Student: A phenylalanine sits in a loop beside a hydrophobic helical patch on our target, a putative PIN family toxin from a Comamonadaceae toxin-antitoxin system.

The target sequence is: MSSVPEKVVLDTSVLISAAIYPQSPAAQAVMAALLMGRVYRSEDTFEELRSVLTRPKFDRYFIEKVFTRFDFLASFEQASEIAEVNQVCTDCADPKDNMFLSLAVSVGADCIVSGDKAHLISMHPYRGIEILSVGDFLRRVQRQ

The starting minibinder is: MDDFSKEEQRKRFSFALQLFEAFLLSSPDSASDFAESRYRIMVSLLRKYGLNDLERELLKIYEEYREYFQEFDRQ

Backbone model:
């Protein structure tokens, strides 16, 4: 019976949801990953996160918040480990999904935590890497 | 070495603490069981790694949450 995943990759949708909705399952999943294991980023995955989270359409979610989107980005950058992507995966049609597969393979991740219903989740398992929805990840870590 | 490991833990736990505070501030009256569970886990980890400044910060955050929650219960 496996324990809590030690090496975790979080996709962009999970991180955006965590930043916008502090009580969301996504925010709970990010917190759990930080407490229990190591979280990885690449230059490309972090640039996507920064690019998406700073779009003007998200301005309204940070009005009157104690923590800004830039606080979130800075904290995530400091708390995650940057990795070189030395193995390129092209098994998904969507290049953004391939970016997360490539990072996960390159660091030997135990899992990718993804938003639901994405093409990425349908790739589970991928080369020994679990691709978990937020809910499945939380059930895994809370069982401990 | 050990300093690297402790400093990496500090960065992760500091971000987790930020997320915990944001969680508590967003809906304090509906999350008490989850909040207590997360609090206990974080206290255990902060003590394990000797991160006393973060433990004090966590205690302050949680005490403010409990005072707010108790006021709702009194009504």
């Amino acid at each position: 019976m496996s324990s809590v995943p030690e090496k975790v990759v979080l996709d962009t949708s999970v991180l955006i949801s965590a930043a916008i909705y502090p009580q969301s399952p996504a925010a709970q999943a990010v917190m759990a990953a930080l407490l229990m294991g190591r979280v990885y980023r690449s230059e490309d995955t972090f640039e996507e996160l920064r690019s998406v989270l700073t779009r003007p359409k998200f301005d309204r979610y940070f009005i009157e918040k104690v923590f800004t989107r830039f606080d979130f980005l800075a904290s995530f950058e400091q708390a995650s480990e940057i990795a070189e992507v030395n193995q390129v995966c092209t098994d998904c049609a969507d290049p953004k999904d391939n970016m997360f597969l490539s990072l996960a393979v390159s660091v030997g991740a135990d899992c990718i935590v993804s938003g639901d219903k994405a093409h990425l989740i349908s790739m589970h398992p991928y080369r020994g890497i679990e691709i978990l929805s937020v809910g499945d990840f939380l059930r895994r870590v809370q069982r401990q | 070495m050990d300093d690297f490991s402790k400093e990496e833990q500090r960065k992760r736990f500091s971000f987790a603490l930020q997320l915990f505070e944001a969680f508590l501030l967003s809906s304090p009256d509906s999350a008490s069981d989850f909040a207590e569970s997360r609090y206990r886990i974080m206290v255990s980890l902060l003590r394990k790694y000797g991160l006393n400044d973060l433990e004090r910060e966590l205690l302050k955050i949680y005490e403010e949450y409990r005072e707010y929650f108790q006021e709702f219960d009194r009504q």

How do they meet?

Tutor: Everything we say about structures and binding comes from computed predictions, not measurements. That phenylalanine is target F67, and the patch includes target M31, L34, L35, F72 and F76. The binder lays its first helix across them, with its second helix reaching target Q28, M31 and L35. We compare each variant with the reference, the best binder so far.

Student: What does editing the binder with A31→D/R38→T do?

Tutor: It is predicted to improve binding and becomes the reference. Binder R38, in the second helix, lies against target M31, whereas the shorter threonine only grazes target L35. Binder F23 and F34 now reach that methionine, perhaps giving it better hydrophobic cover. The loop edit loses a faint contact with target Q23. Neither edit can be credited alone.

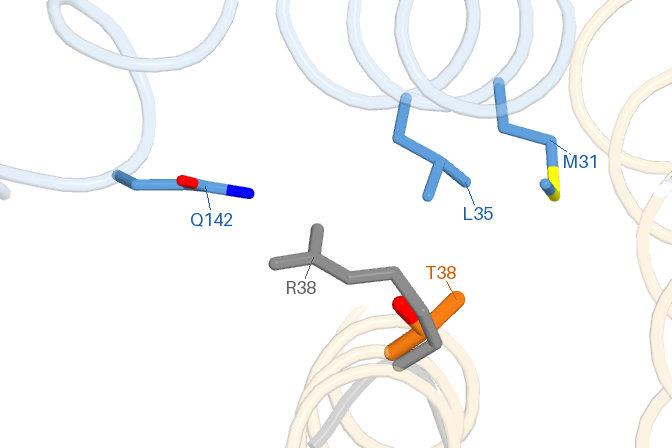
R38→T near target M31, L35 and Q142, with the old side chain gray, the new one orange and target residues blue. Here and below, any dashes link polar atoms that lie close in one sampled model; the text follows the consensus of the predictions, so the two can differ.

Student: And R12→K/F15→Y, in the first helix?

Tutor: Predicted affinity falls sharply. Binder F15 nestles among target L34, F67, F72, S75, F76 and A79, but tyrosine rests on target Q78 and A79 in a shifted pose. Its hydroxyl may suit that greasy pocket poorly. The lysine also loses the arginine's hydrogen bonds to the target backbone at L34 and G37.

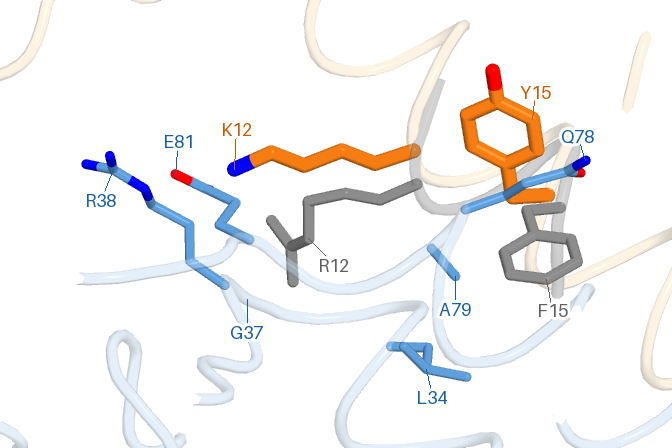
F15→Y and R12→K, with the old binder laid onto the new pose, near target L34, G37, R38, Q78 and A79.

Student: What about R12→V/F13→L?

Tutor: The pair is predicted to be beneficial, and both edits join the reference. Valine trades those backbone hydrogen bonds for nonpolar contact with target L34 while still touching target A79, which plausibly suits this patch. Leucine touches target L35 less than the phenylalanine does. Elsewhere, binder M1 reaches target L35, and binder E8 forms a salt bridge with target R38.

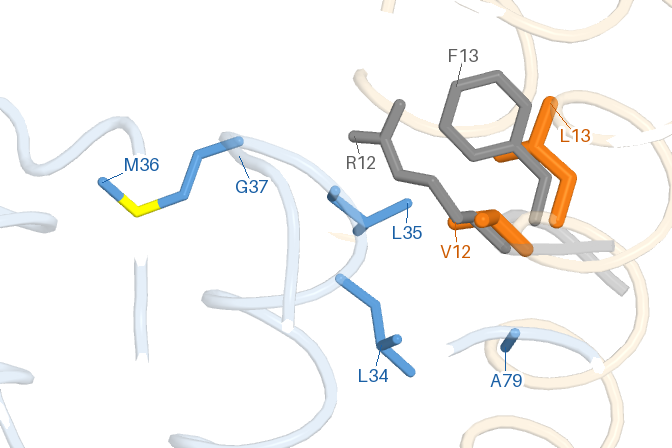
R12→V and F13→L beside target L34, L35, G37 and A79.

Student: How does S26→G/I41→R fare?

Tutor: It is predicted to be neutral, so the reference stays. In the second helix, arginine keeps isoleucine's contact with target L35 and adds a hydrogen bond to its backbone. Glycine largely lets go of target Q23. The effects may cancel, or both may be small.

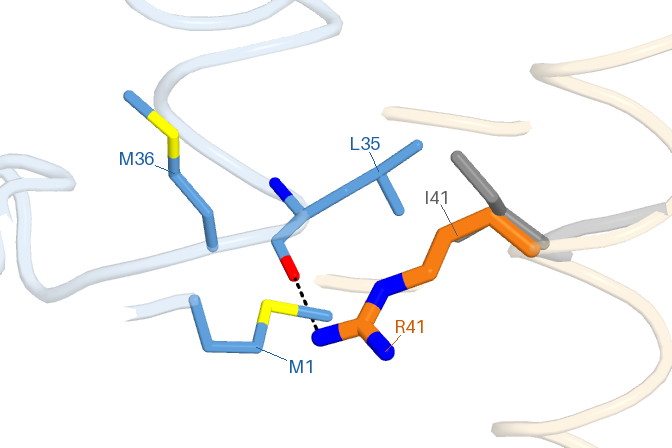
I41→R beside target M1, L35 and M36.

Student: What happens with E7→A/L25→E?

Tutor: Predicted affinity hardly moves. Neither first-helix position has a lasting target contact before or after. Binder D3 replaces E8 as the salt-bridge partner of target R38.

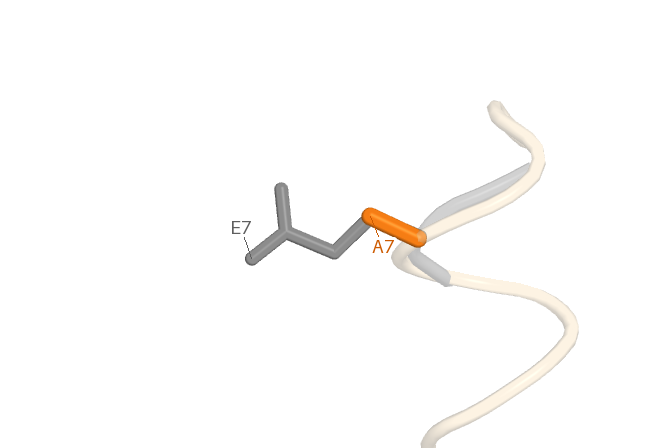
E7→A, with no target residue close enough to be drawn.

Student: And F15→Y/L45→I?

Tutor: This is predicted to be strongly deleterious. No reliable pose emerges, so the new contacts are unknown. Binder L45 only brushes target L35 in the reference, while binder F15 fills the pocket, making tyrosine again the likelier cause.

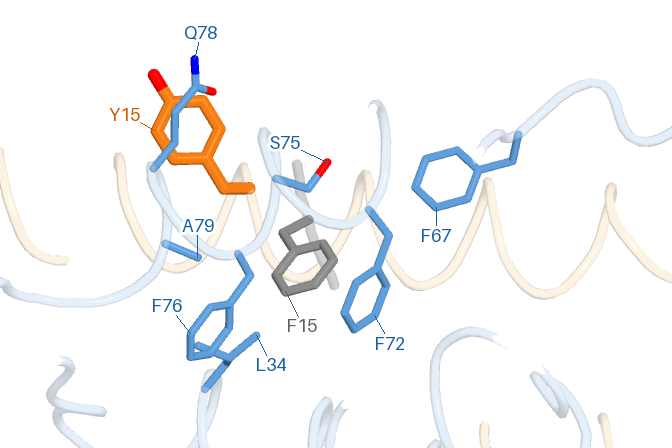
F15→Y among target L34, F67, F72 and F76.

Student: What does V12→F/F23→L do?

Tutor: It is predicted to impair binding severely, leaving no trustworthy pose. In the reference, binder F23 lies against target Q23, Q28 and M31, and its backbone hydrogen-bonds to that Q23. Leucine may cover too little, or phenylalanine may crowd the valine's place by target L34 and A79.

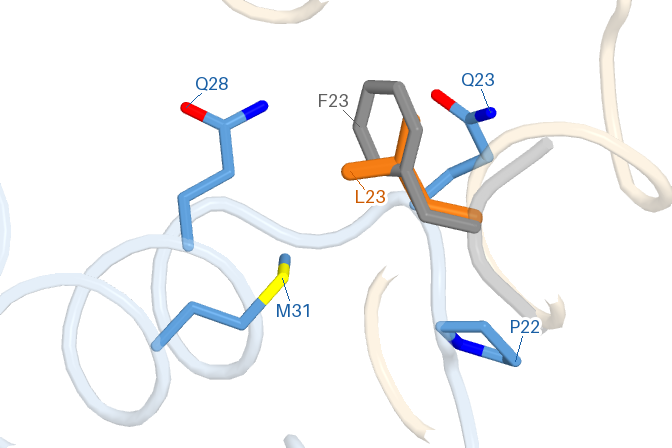
F23→L near target P22, Q23, Q28 and M31.

Student: How about F15→L/Q18→R?

Tutor: Predicted binding is about the same. Leucine keeps the pocket contacts except target F72, suggesting that a sizeable aliphatic side chain can serve here. Arginine still leans on target F67 but lacks the glutamine's hydrogen bond to target S75.

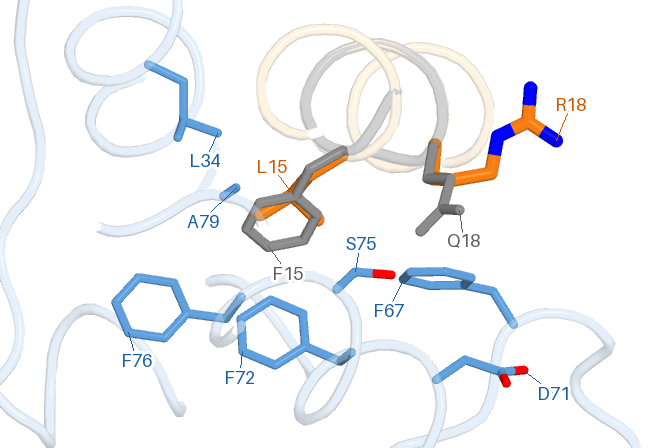
F15→L and Q18→R among target L34, F67, F72, S75 and F76.

Student: And F4→K/A16→G?

Tutor: Predicted affinity falls. Binder F4, in the opening loop, rests on target R38, and lysine holds no such contact. Binder A16 sits against target L35, whereas glycine only skims target M31 and L34. Losing that methyl group could cost both packing and helix stability.

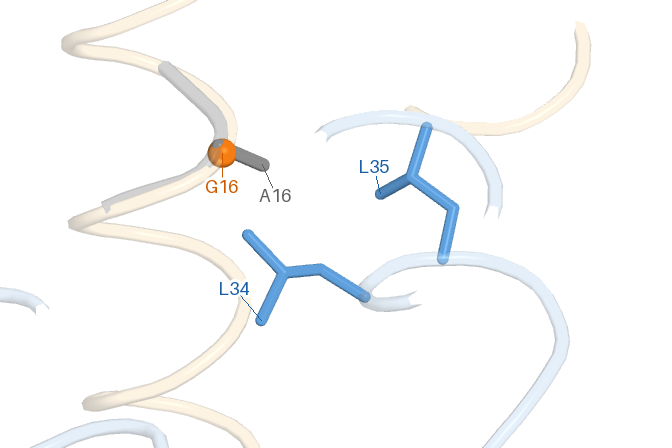
A16→G beside target L34 and L35.

Student: What comes of F4→Q/F34→Y?

Tutor: The prediction is neutral. In the second helix, tyrosine keeps the ring's contact with target Q28 but loses target M31. Glutamine also gives up target R38, so that contact looks dispensable, which points toward the glycine in the previous variant.

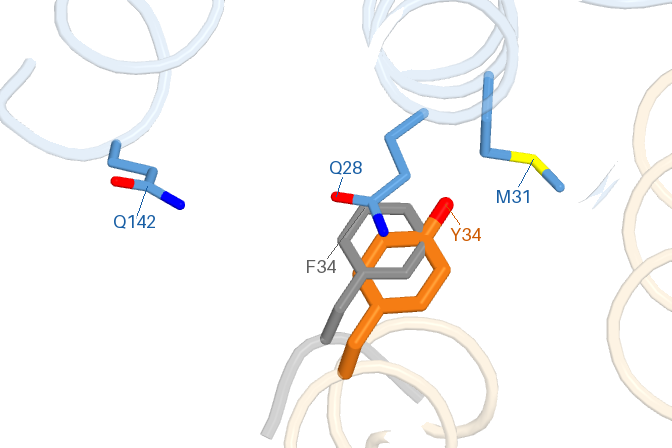
F34→Y near target Q28, M31 and Q142.

Student: What about L13→H/T38→V?

Tutor: Together they are predicted to weaken binding greatly, and the binder cannot be placed with confidence. Both original residues only graze target L35, so the contacts don't explain a loss this large.

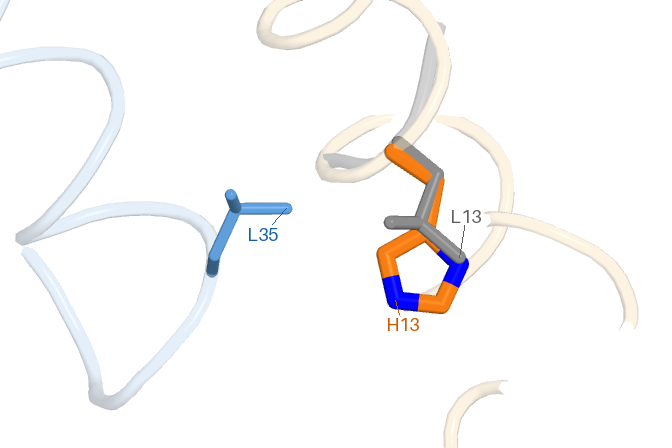
L13→H beside target L35.

Student: And F15→A/L19→W?

Tutor: Predicted affinity drops steeply. Of the pocket residues, alanine touches only target S75. Tryptophan keeps the leucine's contacts with target V30, M31, F67 and F72, spreads onto target L34 and F76, and hydrogen-bonds to target S75. Apparently a bulkier neighbour cannot replace binder F15, or it brings strain of its own.

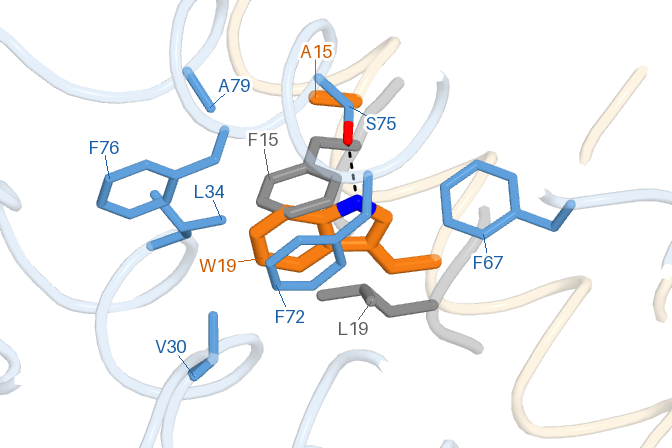
L19→W and F15→A among target V30, L34, F67, F72, S75 and F76.

Student: How does F4→V/F34→L compare?

Tutor: It is predicted to be deleterious. Valine loses target R38, and leucine keeps target Q28 but loses target M31. The neutral F4→Q/F34→Y loses these too, so they don't explain the difference. Binder position 34 may prefer an aromatic ring.

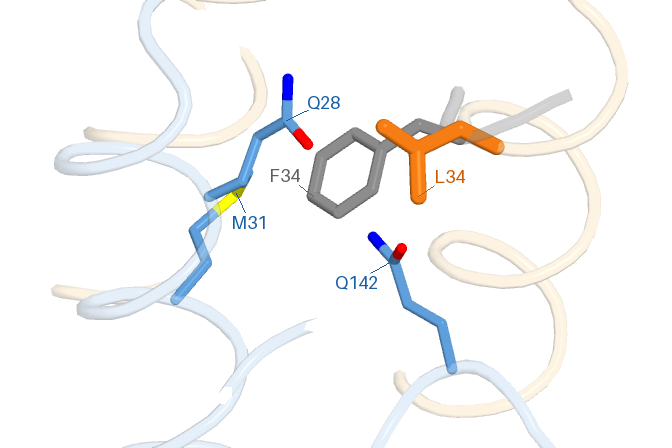
F34→L near target Q28, M31 and Q142.

Student: What does F15→T/S26→G do?

Tutor: It is predicted to weaken binding. Threonine hydrogen-bonds to target Q78 and the backbone of target S75, but abandons target L34 and the pocket's aromatic rings. Glycine again loosens contact with target Q23. Since S26→G also appears in a neutral variant, the lost hydrophobic packing is the likelier cause.

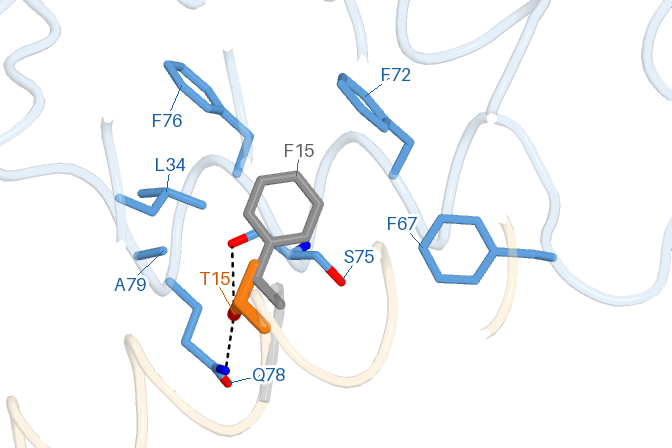
F15→T among target L34, F72, S75, F76 and Q78.

Student: And S26→Q/D29→L?

Tutor: No real change in affinity is predicted. At the end of the first helix, glutamine touches target P22 in place of Q23. In the following loop, leucine drops a faint contact with target Q23, and binder F23 loses its backbone hydrogen bond there. This edge seems forgiving.

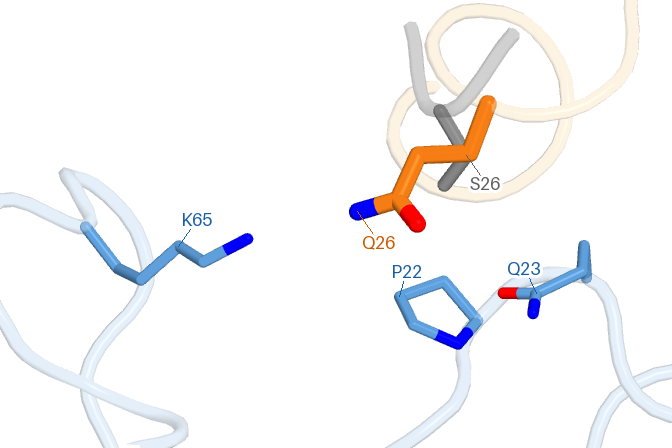
S26→Q near target P22, Q23 and K65.

Student: What about K11→G/Q18→K?

Tutor: These are predicted to be neutral. Glycine gives up most of the contact with target Q78, while the new lysine, long and polar-tipped like glutamine, still lies on target F67 and hydrogen-bonds to target S75.

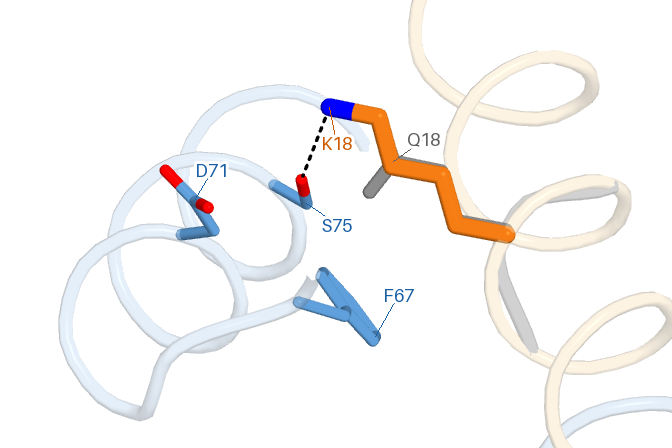
Q18→K beside target F67, D71 and S75.

Student: How does Q9→M/Y68→A fare?

Tutor: Predicted affinity holds level. These positions, in the first and third helices, make no persistent target contact in either form, which probably explains why.

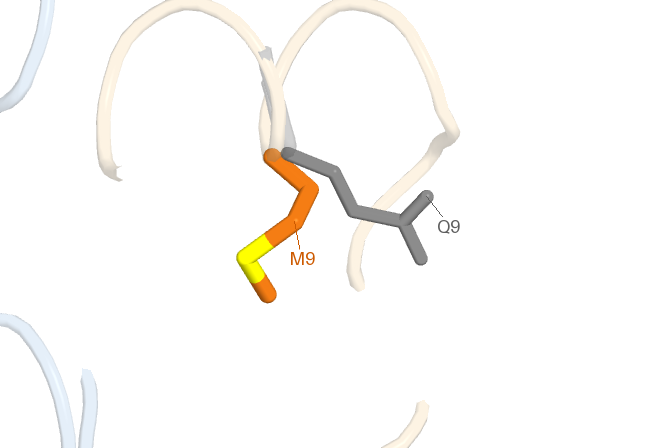
Q9→M, with no target residue near enough to be drawn.

Student: And F15→L/F23→W?

Tutor: That is predicted to impair binding greatly. Leucine stays in the pocket but misses target F67 and F72. Tryptophan keeps target Q23 and M31, yet loses target Q28 and the backbone hydrogen bond. Because F15→L is tolerated alongside Q18→R, suspicion falls on the larger ring or on the combination.

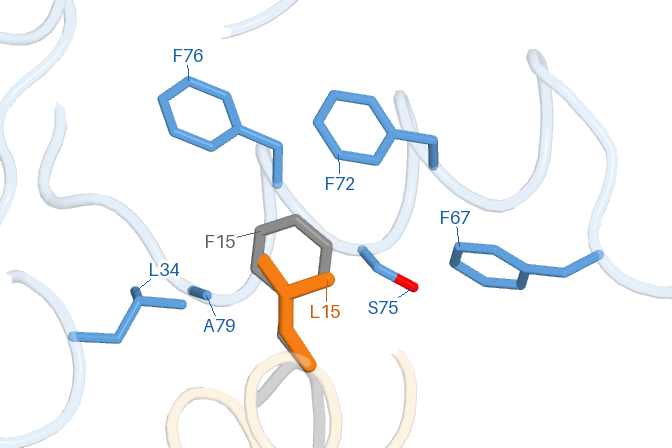
F15→L among target L34, F67, F72 and F76.

Student: Which design is best overall?

Tutor: The reference carrying R12→V/F13→L/A31→D/R38→T. It is predicted to bind better than the start, and its interface is modelled with confidence.

Its sequence is: MDDFSKEEQRKVLSFALQLFEAFLLSSPDSDSDFAESTYRIMVSLLRKYGLNDLERELLKIYEEYREYFQEFDRQ

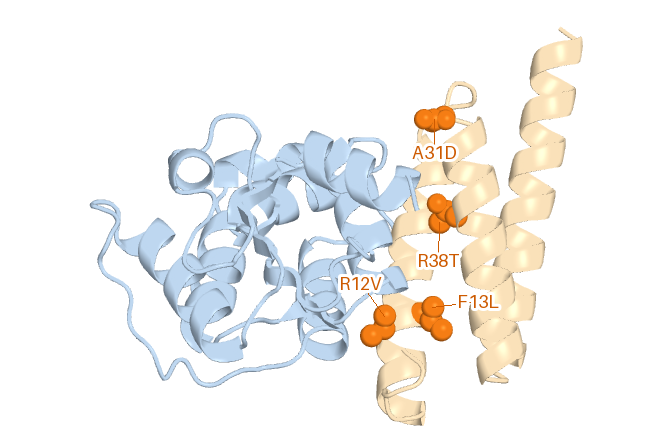
The whole final complex, with the target pale blue, the binder pale orange and side chains that differ from the start as orange spheres.

Student: So what does this target want from a binder?

Tutor: The predictions favor a hydrophobic helical face built on binder positions 15, 19 and 23. Position 15 suits phenylalanine, or possibly leucine, in the pocket by target L34, F72 and F76. Binder L19 covers target V30, M31, F67 and F72, while binder F23 and an aromatic residue at 34 meet the surface around target Q28 and M31. Binder V12 and A16 supply compact nonpolar contacts with target L34 and L35, and binder position 18 accepts long polar side chains against target F67.

They disfavor tyrosine, alanine or threonine at binder position 15, and leucine or tryptophan at 23. Glycine at 16, leucine at 34, phenylalanine at 12, tryptophan at 19 and L13→H/T38→V also warrant caution, although every such judgment rests on paired edits. The polar rim tolerates more change, but added hydrogen bonds do not appear to make up for a poorly filled hydrophobic pocket.